Client: My target is ClpS, the ATP-dependent Clp protease adaptor protein from Bacteroidota: MNTPHIHIYAAVKPEEEHDVDVLTDVQQPWSLIVWNDEVNTFDWVIETLVDVCGHSEEQAEQCALMIHFKGKYAVKNGDYDTLKPMCDAITERGIGATVETVADK

The starting binder is this nanobody: QVQLQESGGGLVQPGGSLRLSCAASGFTLGKSILNWVRQAPGEGREWVSSITGKKGRTYYADSVKGRFTIARDNVKNTLYLLMDSLKSDDTAVYYCARIPEGKTILNEGSVSWGQGTQVTVSS

A model of the two together, with the target as the first chain:
């Protein structure tokens, strides 16, 4: 059974829309954001992303670089129910993480 | 002691090319993450590219992907940034930076920086 497509299609009302579709971002994927800190090693962050998020070693290295140089990075996008357990596992390891909508970027 | 010295900057027209060099001493390139970071006037630092020490994997910011190439020469102990198809938005001071692999704590004191080299892209 498909979800009713009304939300997918009707989120944008074409004829009366003068505004940006900010209110439709509820349908945007969630992001798992990992935050830089001064206590965790580069290698520990990489190991965490491999173990928790299933990233390849290459993907985890790139994420760790982004986290360091940008202060935070969206390491995975997806459904809240998928990302929340990953976020909890990362924070249990002492690494700052949040699950945010794309609009919170 | 770790030292990093950039060179090769200059004035170039849009669409032009430059090669930046970072001469390194006091550490083994193959055991450090080497990075290019740039800073435009009035802006924060922007990461550009990295090459990892152990496996030599390369990474690029989306803004430079396909136009810039990071490389290292372990014999000359030198990091390079080959910049093609330069745009006015690439105007910045370019710094090389070293992150030691395997350090317990990563903070500003663990990162070594060069003095920077100016790149100006202007008609």

Where does it sit?

Consultant: Numbering each chain sequentially, it covers the target's loop around E38 and V39, and a helical surface including F42, L65, M66, H68 and F69. Binder R57 and Y59 meet an acidic patch of target E57, E58 and E61. All structures and binding effects here are computed predictions, not measurements.

Client: What does N35L in CDR1 do?

Consultant: It is expected to reduce affinity. Binder N35 rests against target F69. Leucine might seem a natural partner for that ring, but the candidate has no reliable pose to explain the loss. The starting design remains the running best.

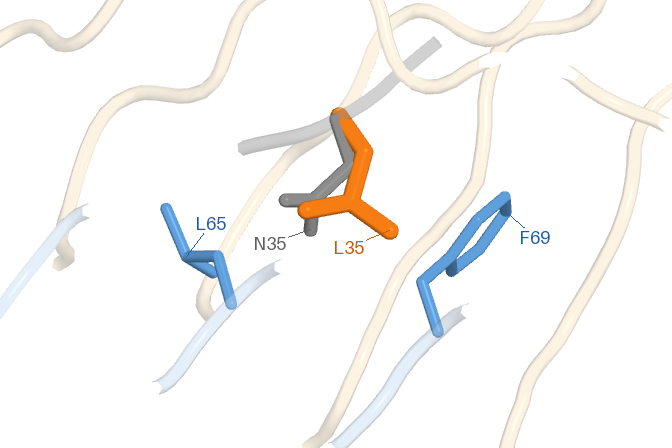
N35L near target L65 and F69, with the old side chain gray, the new one orange and target residues blue. Throughout, dashed lines are the polar contacts of just the one model drawn; the description keeps to bonds found in a majority of the models.

Client: And S50R in CDR2 with N107I in CDR3?

Consultant: Predicted affinity falls. Binder S50 touches target L65, and binder N107 touches target E38, but the new residues cannot be placed with confidence. Arginine may crowd L65, though either substitution could be responsible.

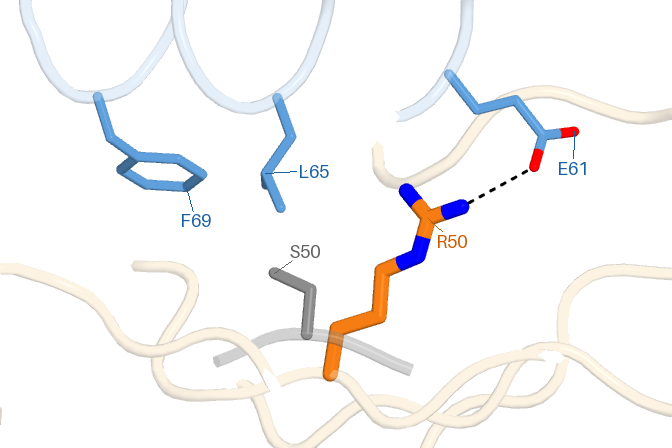
S50R with target E61, L65 and F69.

Client: What about N107A and V111T, both in CDR3?

Consultant: Together they are expected to enhance affinity. Binder A107 stays against target E38 and adds a backbone hydrogen bond with D37. Where V111 only grazes target H68, threonine offers a similar shape with a hydroxyl and forms a hydrogen bond. The pose shifts, bringing the backbone of binder L106 to target N36, and binder W113 onto target F69. Both substitutions enter the running best.

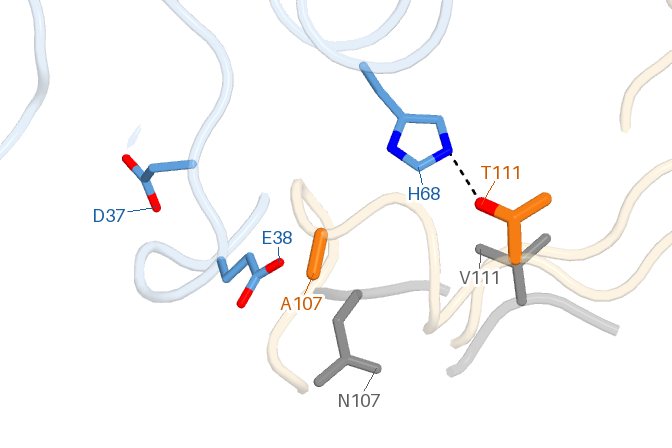
N107A and V111T with target D37, E38 and H68.

Client: How does N35D fare with A97F, at the base of CDR3?

Consultant: This candidate is expected to reduce affinity. Both original residues touch target F69, and the new arrangement is uncertain. A charge beside that ring, or added bulk, could be costly.

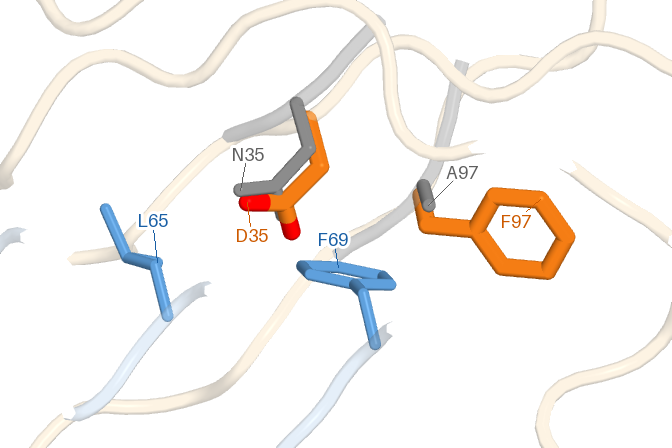
N35D and A97F beside target L65 and F69.

Client: Suppose CDR3 takes I99T and A107Y?

Consultant: Expect reduced affinity. Binder I99 reaches target F42, H68 and F69, whereas the smaller threonine reaches only F42. Binder Y107 still touches target E38 but loses the backbone bond to D37, and binder E101 ends up near the like-charged target E61. Any of these could contribute.

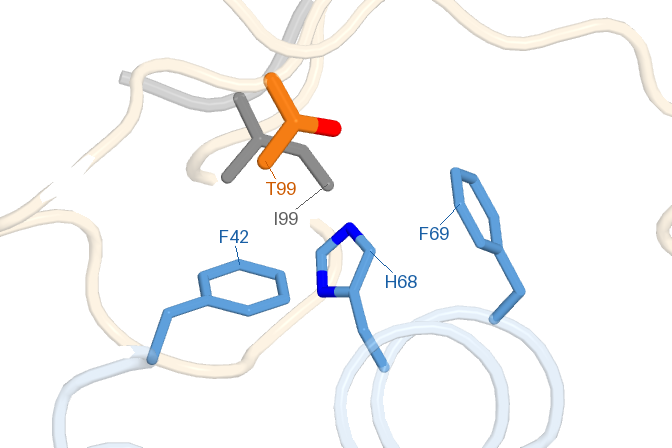
I99T with target F42, H68 and F69.

Client: And A107N alone?

Consultant: Predicted affinity is about unchanged. Asparagine keeps the contact with target E38 and gives up the D37 backbone bond at little apparent cost. That points to V111T as the likely source of the earlier gain. The running best keeps A107.

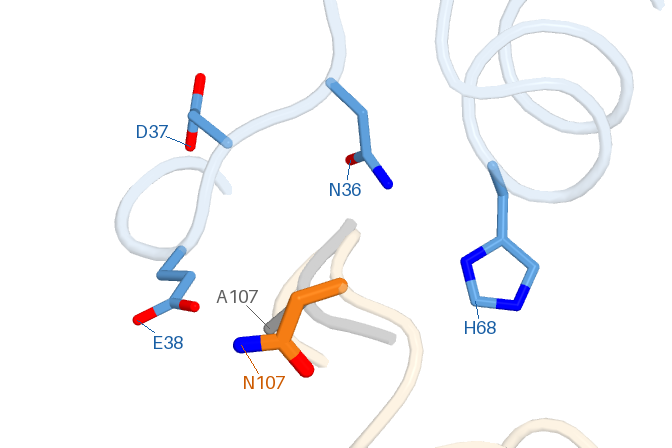
A107N with target N36, D37, E38 and H68.

Client: What happens with S50V plus I105A in CDR3?

Consultant: The pair is expected to reduce affinity. Beforehand, binder S50 meets target L65 and binder I105 meets target F42; afterwards, no dependable pose emerges. Valine's branching may fit poorly, or alanine may supply too little nonpolar surface.

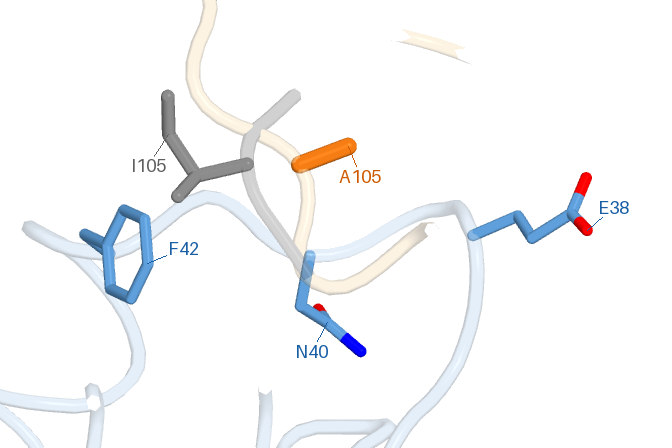
I105A near target E38, N40 and F42.

Client: How about I99T with K103Y, also in CDR3?

Consultant: Lower affinity is predicted. The candidate replaces the isoleucine lying against target F42, H68 and F69, and a lysine that only brushes target T41 and F42. Its placement is unsure, so lost packing at binder position 99 is only a plausible cause.

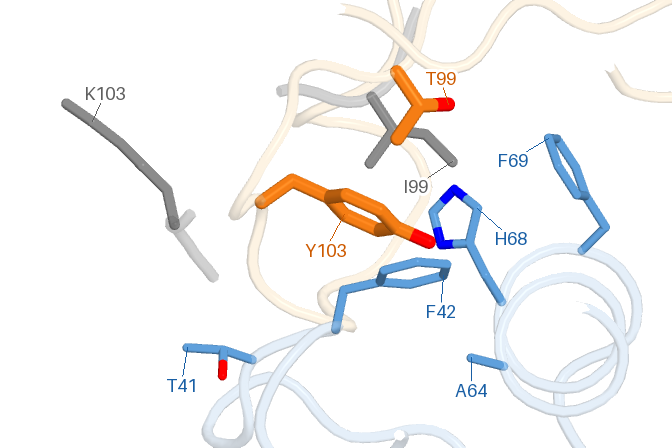
I99T and K103Y with target T41, F42, H68 and F69.

Client: And I105M with A107D?

Consultant: Affinity is expected to drop. Binder M105 extends beyond target F42 to T41, V45, A64, I67 and H68, with backbone bonds to N40 and H68. However, binder D107 loses its hold on target D37 and E38, perhaps through repulsion, and binder T111 loses its bond to H68. Richer contacts at one position need not improve the whole.

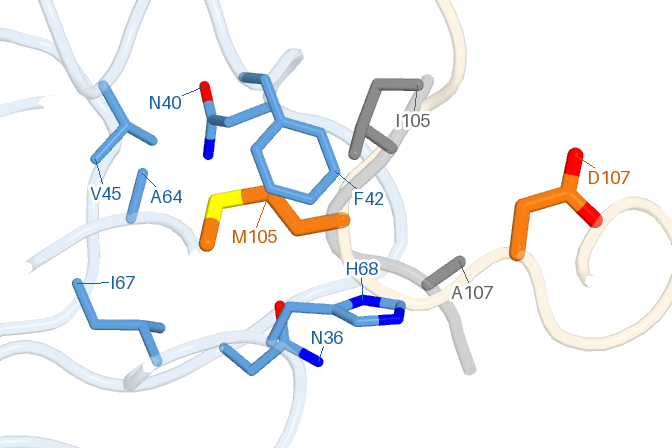
I105M and A107D among target N36, N40, F42, V45, A64, I67 and H68.

Client: What does Y59H in CDR2 do?

Consultant: It leaves expected affinity much the same. Like tyrosine, histidine lies against target E58, E61 and L65 and hydrogen bonds to E61, although the Q62 contact goes. Either polar ring seems adequate, and the running best retains Y59.

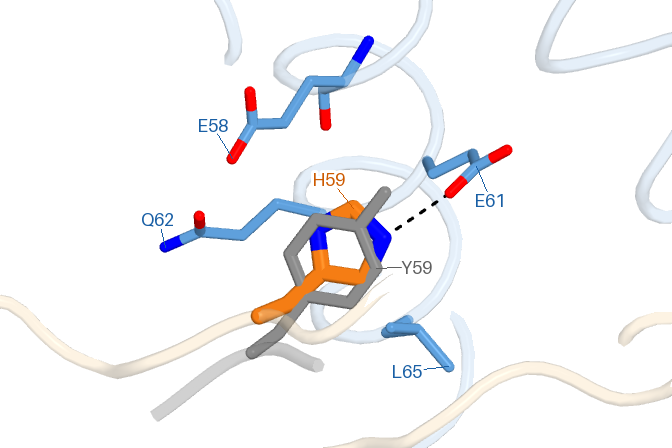
Y59H with target E58, E61, Q62 and L65.

Client: What about S50M and R57Q together in CDR2?

Consultant: They are expected to reduce affinity greatly. Binder R57 forms salt bridges with target E57, E58 and E61, which neutral glutamine cannot make, while methionine adds bulk beside target L65. The modelled complex is unreliable, and this pair cannot separate the two effects.

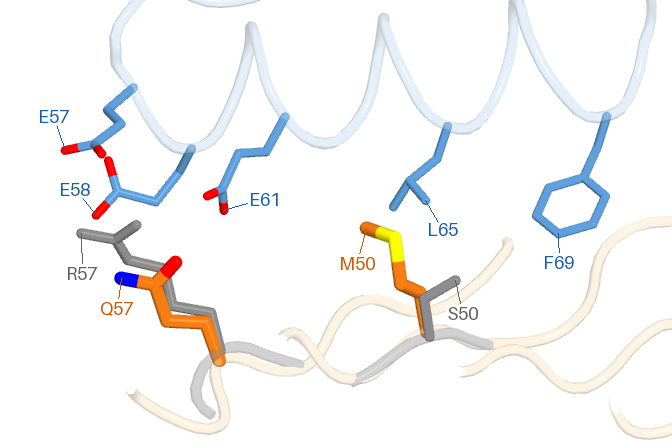
R57Q and S50M laid onto the earlier design's pose, with target E57, E58, E61, L65 and F69.

Client: And S50M by itself?

Consultant: That also sharply reduces predicted affinity, again without a trustworthy pose. Every candidate enlarging binder S50 fares worse, suggesting little room beside target L65. Since methionine alone suffices for a large loss, the cost of R57Q remains unknown.

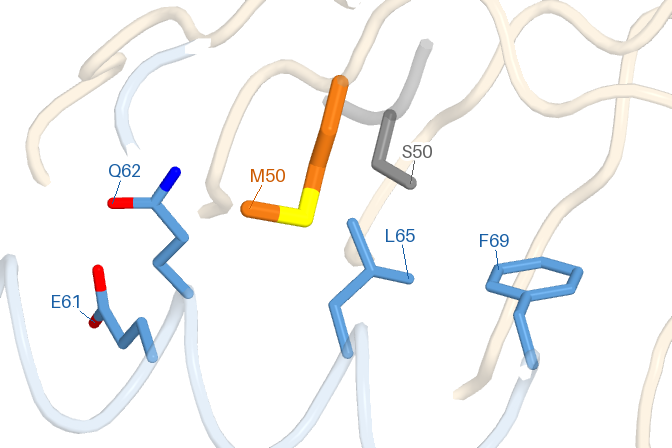
S50M with target E61, Q62, L65 and F69.

Client: How does T52I in CDR2 fare with L106D in CDR3?

Consultant: This candidate is expected to enhance affinity. Binder T52 hardly reaches target E61, while isoleucine settles against L65. Binder D106 trades leucine's contact with target H68 for N36, D37 and E38, keeping the backbone bond to N36 and adding one with D37. Binder T104 and I105 also gain contacts with that loop. The closer fit may outweigh repulsion from target E38 and the loss of other contacts: binder T111 with target H68, and binder I99 and W113 with target F69. The running best takes both substitutions.

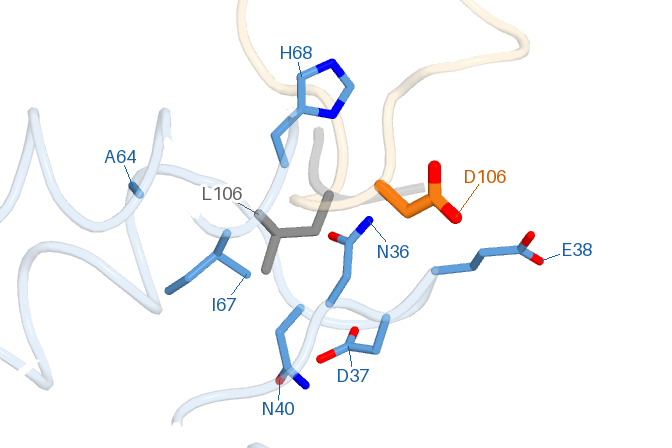
L106D with target N36, D37, E38, N40 and H68.

Client: What about I99H with I105L?

Consultant: A large reduction in affinity is expected. Binder I99 touches target F42 and H68, and binder I105 now nestles among target N36, D37, F42, V45, A64 and I67. A polar ring or altered branching might disturb that packing, but the candidate's pose is too uncertain to tell.

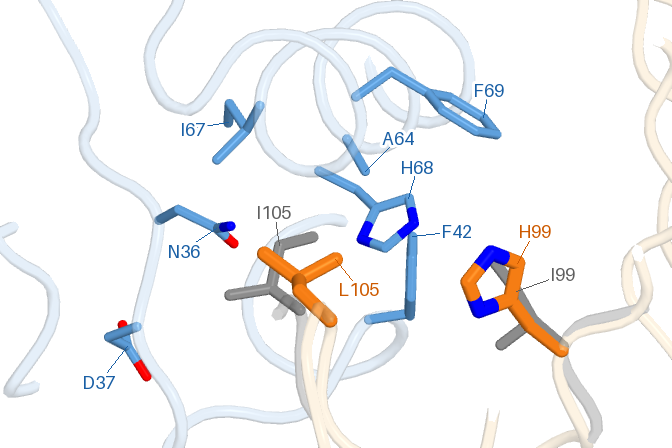
I105L and I99H laid onto the earlier design's pose, with target N36, D37, F42, A64, I67 and H68.

Client: And I105M alone?

Consultant: It is expected to reduce affinity steeply. Methionine keeps the nonpolar contacts but trades target N36 and D37 for T41 and H68. Binder K103, D106 and A107 lose backbone bonds to target F42, N36 and H68, respectively. Isoleucine's compact, branched shape probably holds this stretch of CDR3 in register.

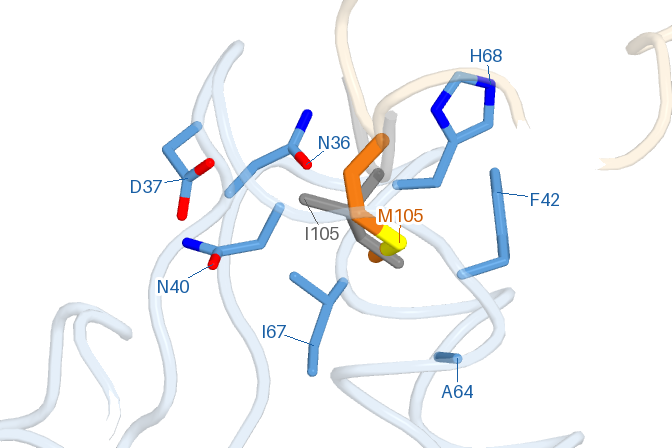
I105M among target N36, D37, N40, F42, A64, I67 and H68.

Client: Suppose we take D106Y and A107V?

Consultant: Predicted affinity is much reduced. Tyrosine touches target E38 and N40 but lacks aspartate's backbone bonds to N36 and D37, and valine loses alanine's backbone bond to target H68. Binder T104 also leaves the target loop. The larger side chains may pry the loops apart, though neither is tested alone.

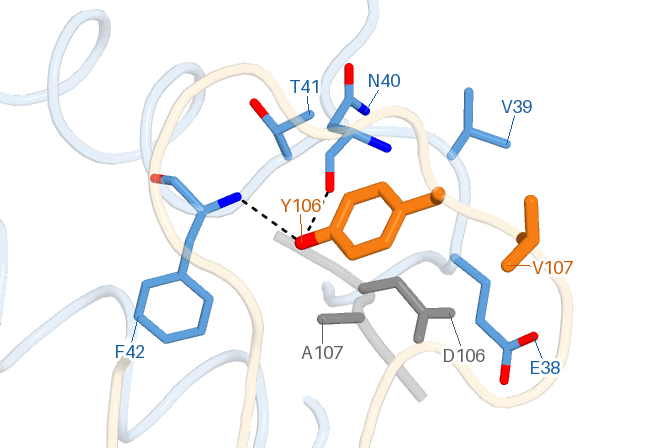
D106Y and A107V, with the old binder laid onto the new pose, near target E38, V39, N40, T41 and F42.

Client: What does K103A do?

Consultant: It is expected to enhance affinity greatly, and it joins the running best. Both residues make the same backbone bond with target F42. Elsewhere, binder I52 gains contact with target E61, and binder I99 leaves target H68. These contacts do not explain so large a gain; perhaps the loop settles more easily without a long, flexible side chain.

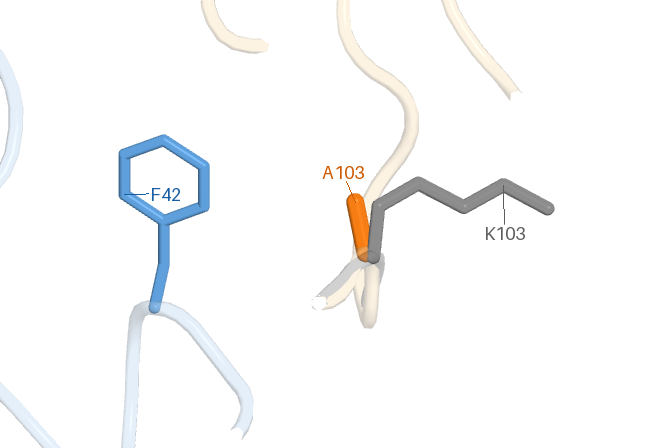
K103A beside target F42.

Client: And I52T?

Consultant: Expected affinity holds about steady. Threonine still touches target E61 but no longer L65, so that packing seems dispensable here. This suggests L106D drives the earlier paired gain. I52 stays in the running best.

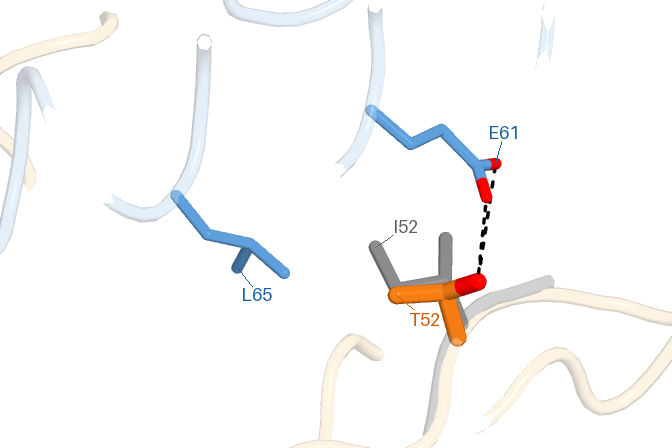
I52T with target E61 and L65.

Client: Which design is best overall?

Consultant: The one carrying T52I, K103A, L106D, N107A and V111T, which is expected to have greatly enhanced affinity over the start: QVQLQESGGGLVQPGGSLRLSCAASGFTLGKSILNWVRQAPGEGREWVSSIIGKKGRTYYADSVKGRFTIARDNVKNTLYLLMDSLKSDDTAVYYCARIPEGATIDAEGSTSWGQGTQVTVSS

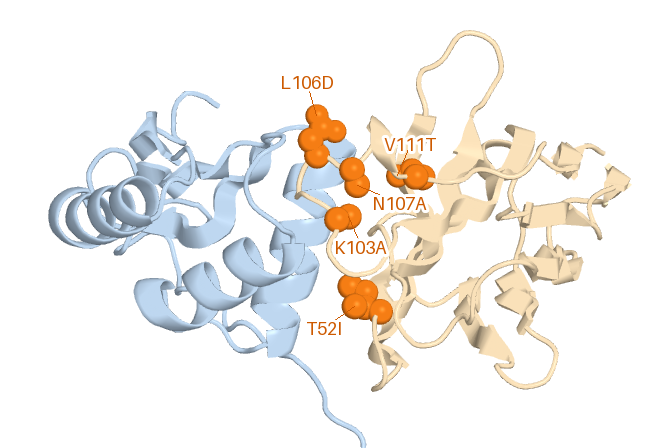
The whole final complex, with the target pale blue, the binder pale orange and side chains that differ from the start as orange spheres.

Client: So what does this target want from a binder?

Consultant: The predictions favor a CDR3 whose backbone bonds to target N36, D37, N40, F42 and H68, with binder I105 tucked against target F42, V45, A64 and I67. Around that isoleucine they favor alanine at 103, aspartate at 106 and a modest side chain at 107. Binder T111 appears helpful early, though its hydrogen bond does not persist.

Along the helical surface, the favored design keeps binder I33 and I99 on target F42, binder N35, V37 and W47 on target F69, and a small serine at 50 beside target L65. Positively charged binder K55 and R57 meet the acidic patch, although neither is tested alone. Position 59 accepts tyrosine or histidine, and 52 isoleucine or threonine.

The predictions argue most directly against methionine at 50 or 105 and lysine at 103. Less certainly, since the evidence comes from pairs, they discourage other replacements of S50 or I105, polar residues at 99 and bulky ones at 106 or 107.